# Mutating a nanobody against an Adonisia turfae histidine kinase

A tyrosine on a β-strand is the landmark of this site on a histidine kinase from Adonisia turfae. Just beyond it, the chain turns through a lysine, an aspartate and a glycine, leaving backbone groups within reach of a nanobody.

Target sequence: MLQDGRNIPKARRGVQSSPQGRFLSVNPALAKFYGYDSPQEMIEQITNIGKQLYVDLERRAEFRELLDQQGFVKDFEYRCYRKDGDIIWAQIDARSVKDNNGNVLYYEGIVQDITERKRREDELKRQLEELQIEIDHKKREEEVKSLTSSTYFQEAQEEISDVNLDEFWS

Starting nanobody: QVQLQESGGGLVQPGGSLRLSCAASGSISSIDRMGWYRQPPGKQREWVATIIQNGITNYADSVKGRFAISRDNAKNTVYLQMNDLKPEDTAVYYCNAIKDTRDSWGQGTQVTVSS

Backbone model:
């Protein structure tokens, strides 16, 4: 166990959980990420990971399906609730640990905080949407100017319409 | 974006009860999380209670057992029932909603617990 965090790189957020959807072991870094005072508090208060932690229950079902199908999940992103109900984004790499008969004993994984990356992605998406709106506005302005000033455009449009699009496809 | 309006604040004696309401401008059944926060005089805003989309509630230790959060989806309203009020519960109480990645906050309602 680390003595303190002052001389150690940012601690990984480690987790072990049961097939029944309960935490078996979490480290202090993971407890802090979810807003709990200790690993023990987190394990005691979260009795159903899917219902209490996942914002999107369908995403929880996808996580379980991937683990069942292939025994591991990598780079799996999900929204989760902190203790105070705040919503954050997490990314997990996880695997099934099985006994000699193929029965799952537990799942284990490493959790990363990706909240800042998701906020940046949302901001970029918003900026792209605004640019697309501006591009569409400029295209409409040029189309109006072109239509009001040129008979040739009208004739060229008819010629393009007469060209068989199947010729361009074939 | 959800618009929120709190009501129900006021002056109450220690040991008394008060119910706060938070009316939302749209359907609250699709909101990921609603909650109550409070800002005591001269202190930072602190979390009080949360209700998530599936109805699960959670509370700060300082109010657990005395406060109850609930909702009425038909009225698009979230409530905070506050019982056994103490002077340290004096604060401006704020309603909060999270849908997708966006927070919405009300303007707040004053609760004063004083003899």
């Amino acid at each position: 166990m680390l003595q303190d965090g002052r001389n150690i790189p940012k601690a990984r957020r480690g987790v072990q959980s049961s097939p029944q959807g309960r935490f078996l072991s979490v480290n202090p870094a993971l407890a802090k990420f979810y807003g709990y005072d200790s690993p023990q508090e987190m394990i005691e208060q979260i009795t159903n990971i899917g219902k209490q932690l996942y914002v999107d229950l369908e995403r929880r079902a996808e996580f379980r399906e991937l683990l069942d199908q292939q025994g591991f999940v990598k780079d799996f992103e999900y929204r989760c609730y902190r203790k105070d109900g705040d919503i954050i984004w997490a990314q997990i790499d996880a695997r099934s640990v099985k006994d000699n008969n193929g029965n799952v004993l537990y799942y284990e994984g490493i959790v990363q905080d990706i909240t800042e990356r998701k906020r940046r992605e949302d901001e970029l998406k918003r900026q792209l949407e605004e640019l697309q709106i501006e591009i569409d506005h400029k295209k409409r302005e040029e189309e109006v100017k072109s239509l009001t000033s040129s008979t040739y455009f009208q004739e060229a449009q008819e010629e393009i319409s007469d060209v068989n699009l199947d010729e361009f496809w074939s | 974006q959800v618009q929120l309006q709190e009501s129900g604040g006021g002056l109450v004696q220690p040991g008394g009860s008060l119910r706060l309401s938070c009316a939302a401008s749209g359907s609250i059944s699709s909101i990921d999380r609603m909650g109550w926060y409070r800002q005591p005089p001269g202190k930072q805003r602190e979390w009080v209670a949360t209700i998530i989309q599936n109805g699960i509630t959670n509370y700060a230790d300082s109010v657990k057992g005395r406060f109850a959060i609930s909702r009425d989806n038909a009225k698009n309203t979230v409530y905070l029932q506050m019982n056994d009020l103490k002077p340290e519960d004096t604060a401006v109480y704020y309603c909060n909603a999270i849908k997708d990645t966006r927070d919405s906050w009300g303007q707040g309602t004053q609760v004063t617990v004083s003899s």

Residues are numbered sequentially along each chain, not by an antibody scheme. All structures and changes in binding here come from a predictive model, and none is measured at the bench.

The tyrosine is target Y81. At the start, it contacts binder D32 and R33 of CDR1, the first binding loop, and I52 of CDR2. Binder R33, W47, T50 and N58 hydrogen-bond to the backbone of the target's K83–G85 turn, while I98 of CDR3 rests against target I87. Each trial mutates the baseline, meaning the best design so far, and is compared with it.

Trial 1. N54W, in CDR2, weakens predicted binding. Binder N54 hydrogen-bonds to the backbone of target K51, whereas the tryptophan variant cannot be placed reliably on the target. A bulky, rigid ring is probably a poor substitute for a small amide beside the backbone. The starting design remains the baseline.

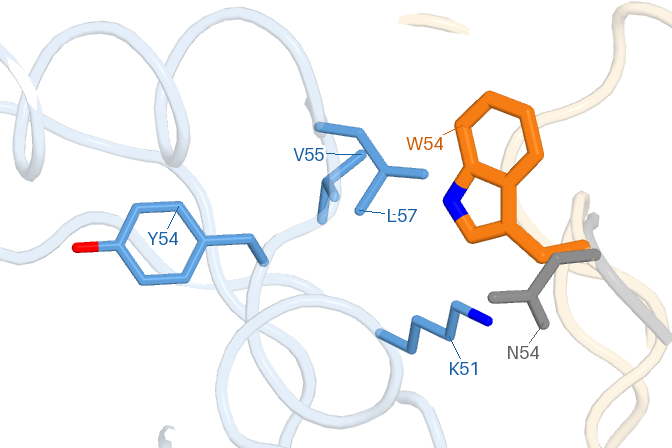
Binder mutation N54W near target K51, Y54, V55 and L57, with the old side chain in gray, the new one in orange and target residues in blue. Throughout, dashed lines are the polar contacts of just the one model drawn; the text goes by what most predictions agree on, which may be fewer bonds.

Trial 2. With R33K in CDR1 and T50E in CDR2, computed binding goes down sharply. Binder R33 lies against target Y81 and G85 and hydrogen-bonds to the G85 backbone, while binder T50 bonds to the backbone of target D84. The model finds no dependable arrangement for the double mutant. A glutamate beside that aspartate could be repelled, but this trial cannot separate the mutations, and the pair is dropped.

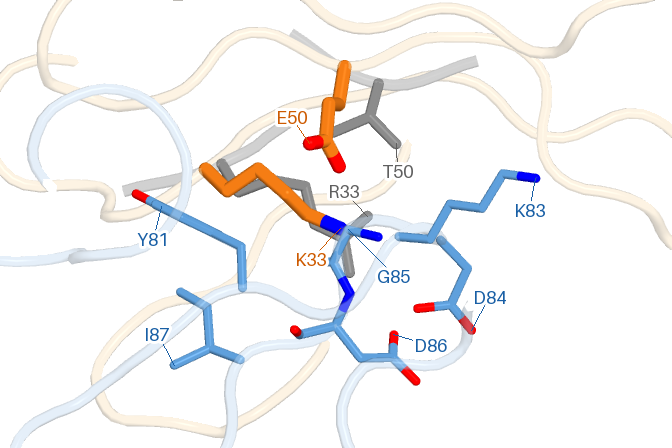
Binder mutations R33K and T50E beside target Y81, D84 and G85.

Trial 3. R33G makes the nanobody more likely to bind, by the model. Glycine gives up the arginine's contacts with target Y81 and G85 and forms no lasting ones itself. Elsewhere, binder T50 now presses against target D84 and binder I98 against target G85, although binder D100 comes near the similarly charged target D122. Removing a long side chain may let its neighbors settle closer to the turn. R33G enters the baseline.

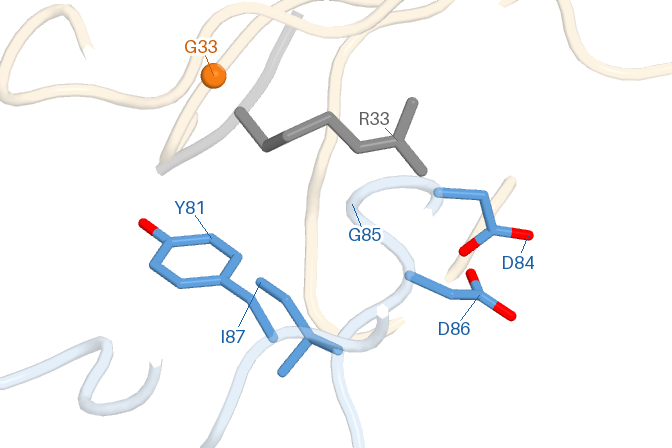
Binder mutation R33G with target Y81 and the stretch from D84 to I87.

Trial 4. Predicted binding is much weaker with T50N. The binder's threonine hydrogen-bonds to the backbone of target D84 and fits against D84 and G85, and without it the placement becomes uncertain. Asparagine can also form hydrogen bonds, so polarity alone seems insufficient: the short reach and shape of threonine probably matter. T50 stays.

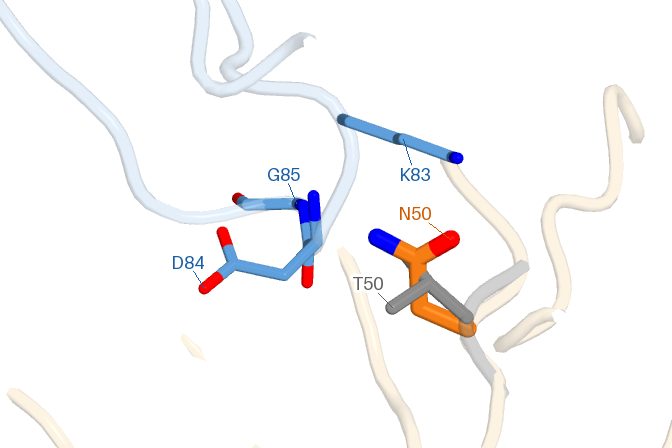
Binder mutation T50N, overlaid on the earlier design's pose, beside target K83, D84 and G85.

Trial 5. D100P, in CDR3, sends computed binding far down. In the baseline, binder D100 forms a salt bridge with target R79 while sitting near target D122. Proline removes the possible repulsion, but it also forfeits the bridge and restricts the loop's backbone. Either cost could explain why no convincing complex emerges, and the mutation is discarded.

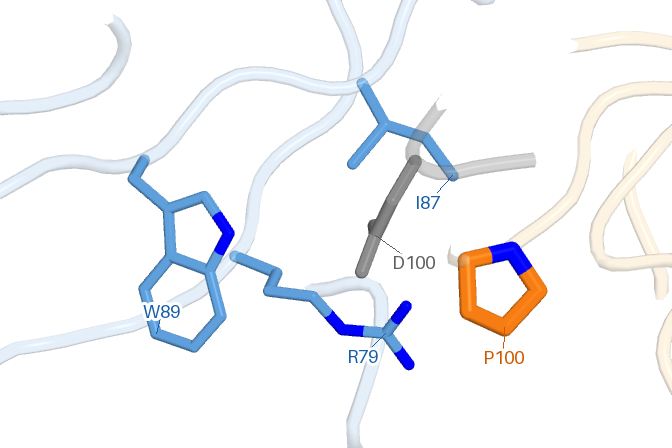
Binder mutation D100P, superimposed on the earlier design's pose, with target R79, I87 and W89.

Trial 6. The CDR3 pair I98M and D100Y leaves the nanobody much less likely to bind, by the model. Binder I98 had rested on target G85 and I87, and binder D100 had paired with target R79. The variant's position is too uncertain to assign new contacts. Loss of the negative charge would fit trial 5 as well, though the more flexible methionine may contribute. Neither mutation is kept.

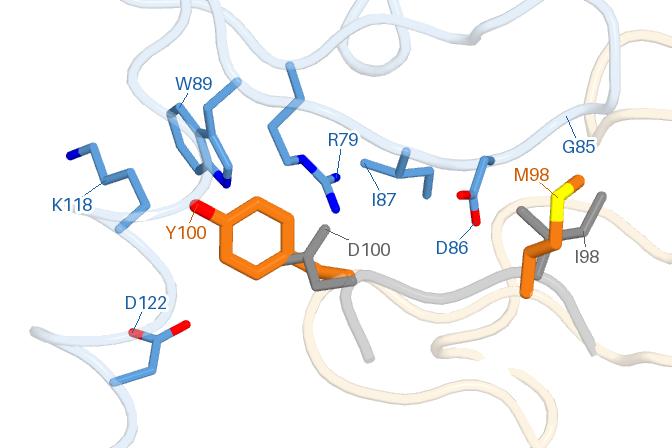
Binder mutations I98M and D100Y, overlaid on the earlier design's pose, near target R79, G85, I87 and D122.

Trial 7. N54Q strengthens predicted binding. The binder's amide trades its hydrogen bond to the backbone of target K51 for one to the backbone of target Y54, and binder I56 loses its contact with target K51. Glutamine keeps the chemistry that tryptophan discarded and adds a methylene group, which may let it reach a better-placed partner. N54Q joins R33G in the baseline.

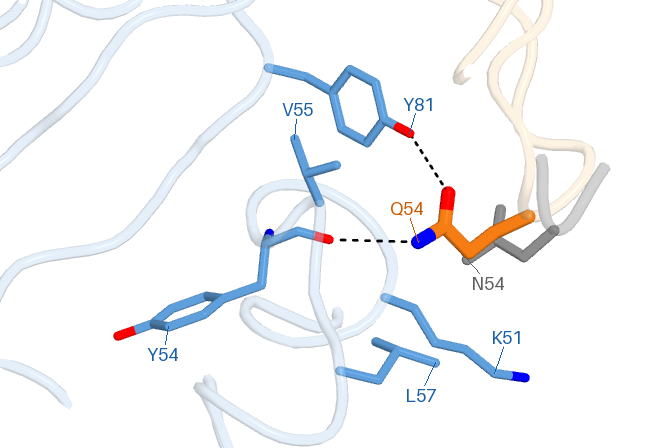
Binder mutation N54Q among target K51, Y54, V55 and L57.

Trial 8. Computed binding drops steeply with R102E, in CDR3. Binder R102 has no persistent contact with the target, yet the glutamate variant cannot be positioned with confidence. The contacts do not explain this result, although a charge reversal might act at a distance or alter the loop. The baseline keeps R102.

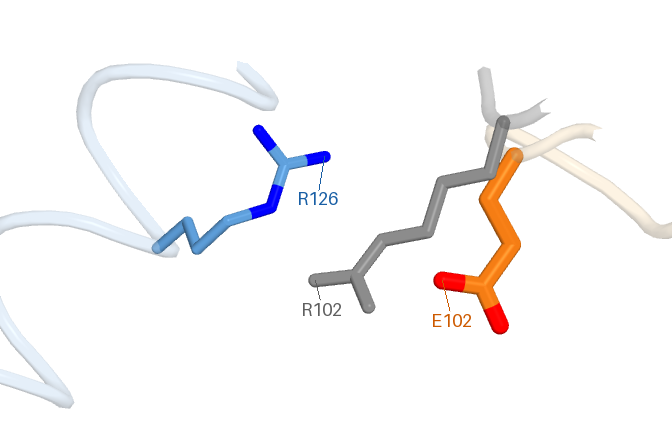
Binder mutation R102E with target R126.

Trial 9. D32S, in CDR1, lowers computed binding. Binder D32 forms a salt bridge with target R79, touches target V55, Y81 and I87, and makes a backbone hydrogen bond to Y81. Serine retains only the interactions with Y81, and binder K64 now lies near another positive residue, target K83. The lost charge pairing and reduced packing are plausible causes, and D32 is retained.

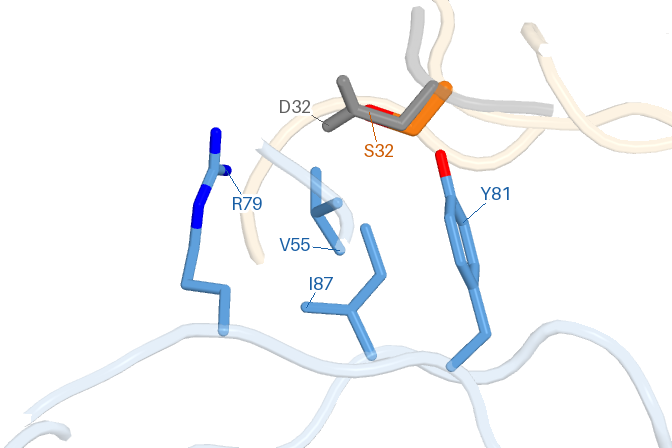
Binder mutation D32S beside target V55, R79, Y81 and I87.

Trial 10. With G33K in CDR1 and I56S in CDR2, computed binding goes up. The new lysine lies against target G85, where glycine had no stable contact. Binder I56 had leaned on target Q52, whereas serine only grazes target K51 and Q52. Packing also lapses between binder D32 and target Y81, and between binder I98 and target G85. Neither mutation can be credited alone, and both enter the baseline. Since lysine is acceptable here, T50E becomes the likelier cause of the loss in trial 2.

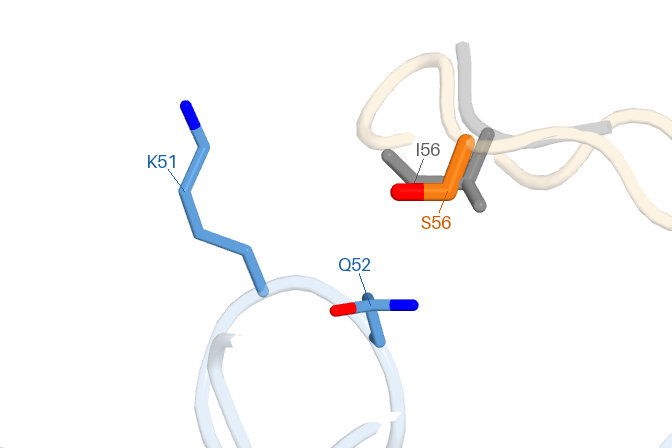
Binder mutation I56S next to target K51 and Q52.

Trial 11. R102Y leaves predicted binding essentially unchanged. Neither arginine nor tyrosine holds a consistent contact with the target. Read alongside trial 8, this suggests that binder position 102 can do without a positive charge but tolerates a negative one poorly. The baseline stays as it is.

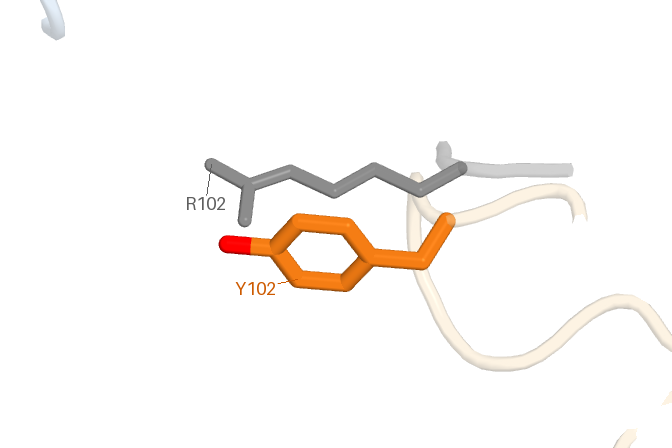
Binder mutation R102Y, with no target residue close enough to be drawn.

Trial 12. By the model, T50H makes binding far less likely. Histidine still lies against target D84 and also touches G85, but the threonine's hydrogen bond to the D84 backbone is gone. Contact from a larger ring apparently cannot replace that bond, so the binder keeps T50.

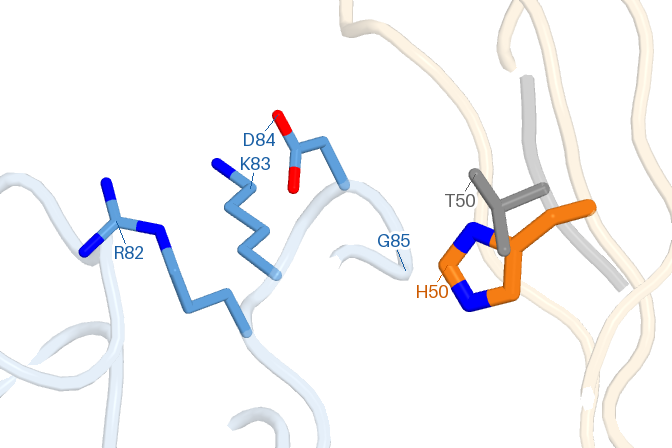
Binder mutation T50H with target R82, K83, D84 and G85.

Trial 13. Predicted binding is weaker with Q53L and N58Q, both in CDR2. Binder position 53 only brushes target V55 and Y81 with either side chain. At binder position 58, glutamine stays against target K83 but hydrogen-bonds to target Q45 instead of the K83 backbone, and the nanobody shifts on the target. The longer amide may miss its partner in the turn, although an effect of the leucine cannot be excluded. Both mutations are set aside.

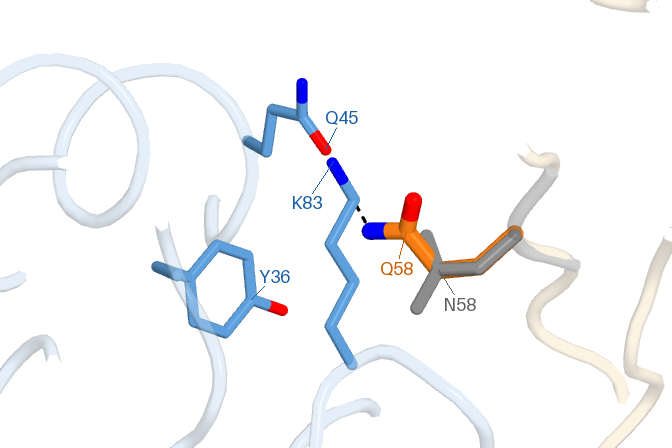
Binder mutation N58Q near target Y36, Q45 and K83.

Trial 14. N58D produces a large fall in computed binding. Binder N58 rests on target K83 and bonds to its backbone, while the aspartate variant has no well-defined placement. Aspartate is nearly the same size, but its side chain cannot donate a hydrogen bond to a backbone carbonyl. That suggests a need for a donor, which an opposite charge near the target's lysine does not meet. N58 remains.

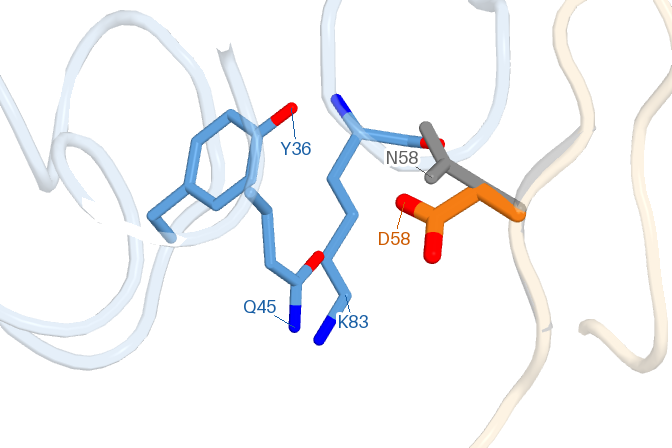
Binder mutation N58D, laid over the earlier design's pose, with target Y36, Q45 and K83.

Trial 15. T50L greatly weakens predicted binding. Leucine lacks the hydroxyl that suits binder T50 to the backbone of target D84, and the model no longer settles on a complex. As with asparagine and histidine, a larger side chain probably fits poorly so close to the turn. The mutation is not carried forward.

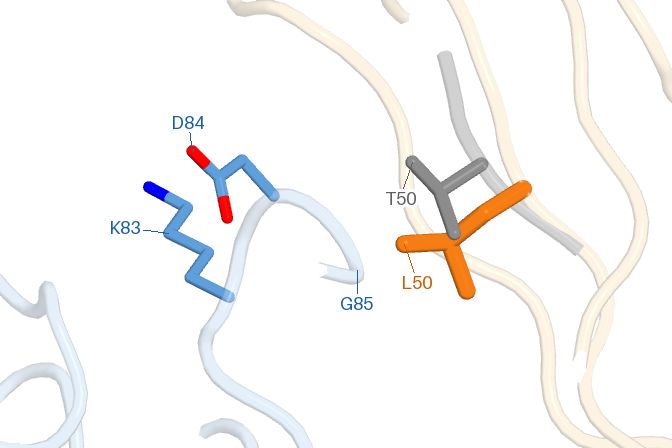
Binder mutation T50L beside target K83, D84 and G85.

Trial 16. D32S, repeated on the current baseline, takes computed binding down a long way. Serine preserves the backbone hydrogen bond to target Y81 but loses the salt bridge with R79 and the contacts with V55 and I87. Unlike in trial 9, it does not pack against Y81, which may help explain the larger penalty. The cost of a mutation can thus depend on its surroundings. The binder again keeps D32.

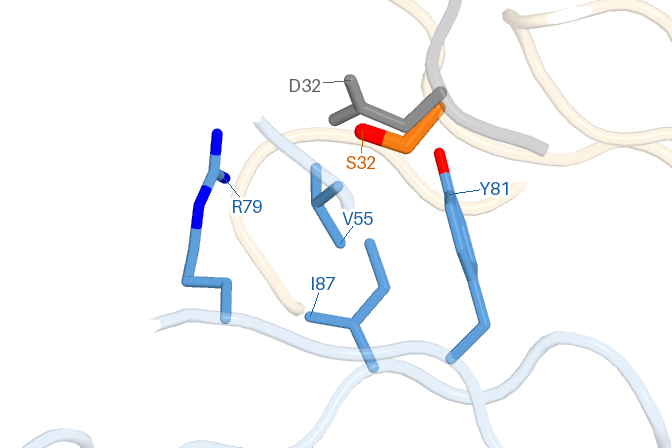
Binder mutation D32S with target V55, R79, Y81 and I87.

Trial 17. With D32Y, the nanobody is much less likely to bind, by the model. Tyrosine lies against target V55, R79, Y81 and I87 and keeps the backbone bond to Y81, while binder K33 gains a salt bridge with target D86. However, the salt bridge to target R79 becomes a hydrogen bond from a neutral side chain. Together with the serine trials, this suggests that charge at binder position 32 matters more than added contact. The baseline is unchanged.

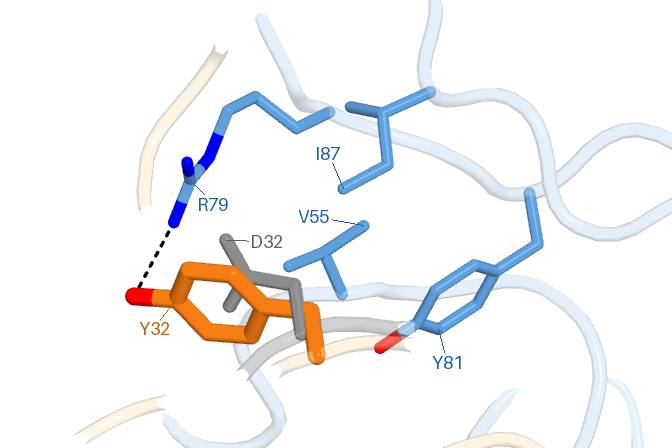
Binder mutation D32Y among target V55, R79, Y81 and I87.

The best design is the baseline from trial 10, which differs from the start by R33K (reached through glycine), N54Q and I56S. Its predicted binding is far stronger than that of the starting nanobody, and its interface is modelled with confidence.

Final nanobody: QVQLQESGGGLVQPGGSLRLSCAASGSISSIDKMGWYRQPPGKQREWVATIIQQGSTNYADSVKGRFAISRDNAKNTVYLQMNDLKPEDTAVYYCNAIKDTRDSWGQGTQVTVSS

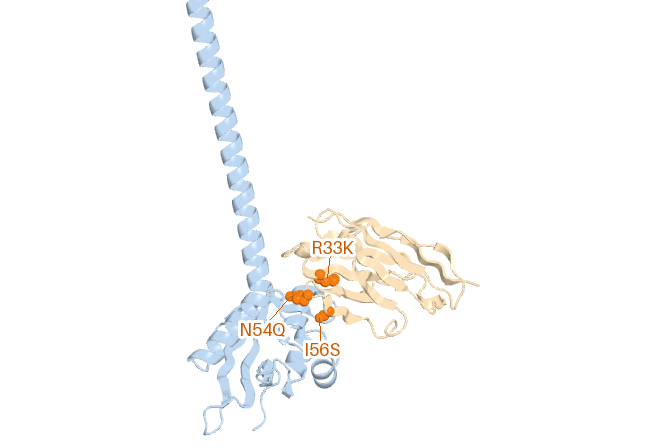
The final complex, with the target in pale blue, the binder in pale orange and the side chains from R33K, N54Q and I56S as orange spheres.

The predictions favor a binder that meets this target's backbone with well-placed hydrogen bonds. Binder W47, T50 and N58 hold the turn at target K83 and D84. Threonine is preferred at 50 over every replacement tried, and a short, neutral amide at 58, while framework W47 is untested. At binder position 54, the longer amide of glutamine is favored, and in the final complex it bonds to the backbone of target Y54 and V55 and rests on L57.

The predictions also favor aspartate at binder position 32, paired with target R79, and less conclusively at position 100. Binder I52 and I98 supply nonpolar contact with target Y81 and I87, respectively, though neither is tested alone. Binder position 33 allows some freedom: glycine is preferred to arginine, and lysine together with serine at 56 is preferred further. The changes to avoid, by the model, are larger side chains at binder position 50, tryptophan at 54, negative charge at 58 or 102, and loss of the aspartate at 32 or 100.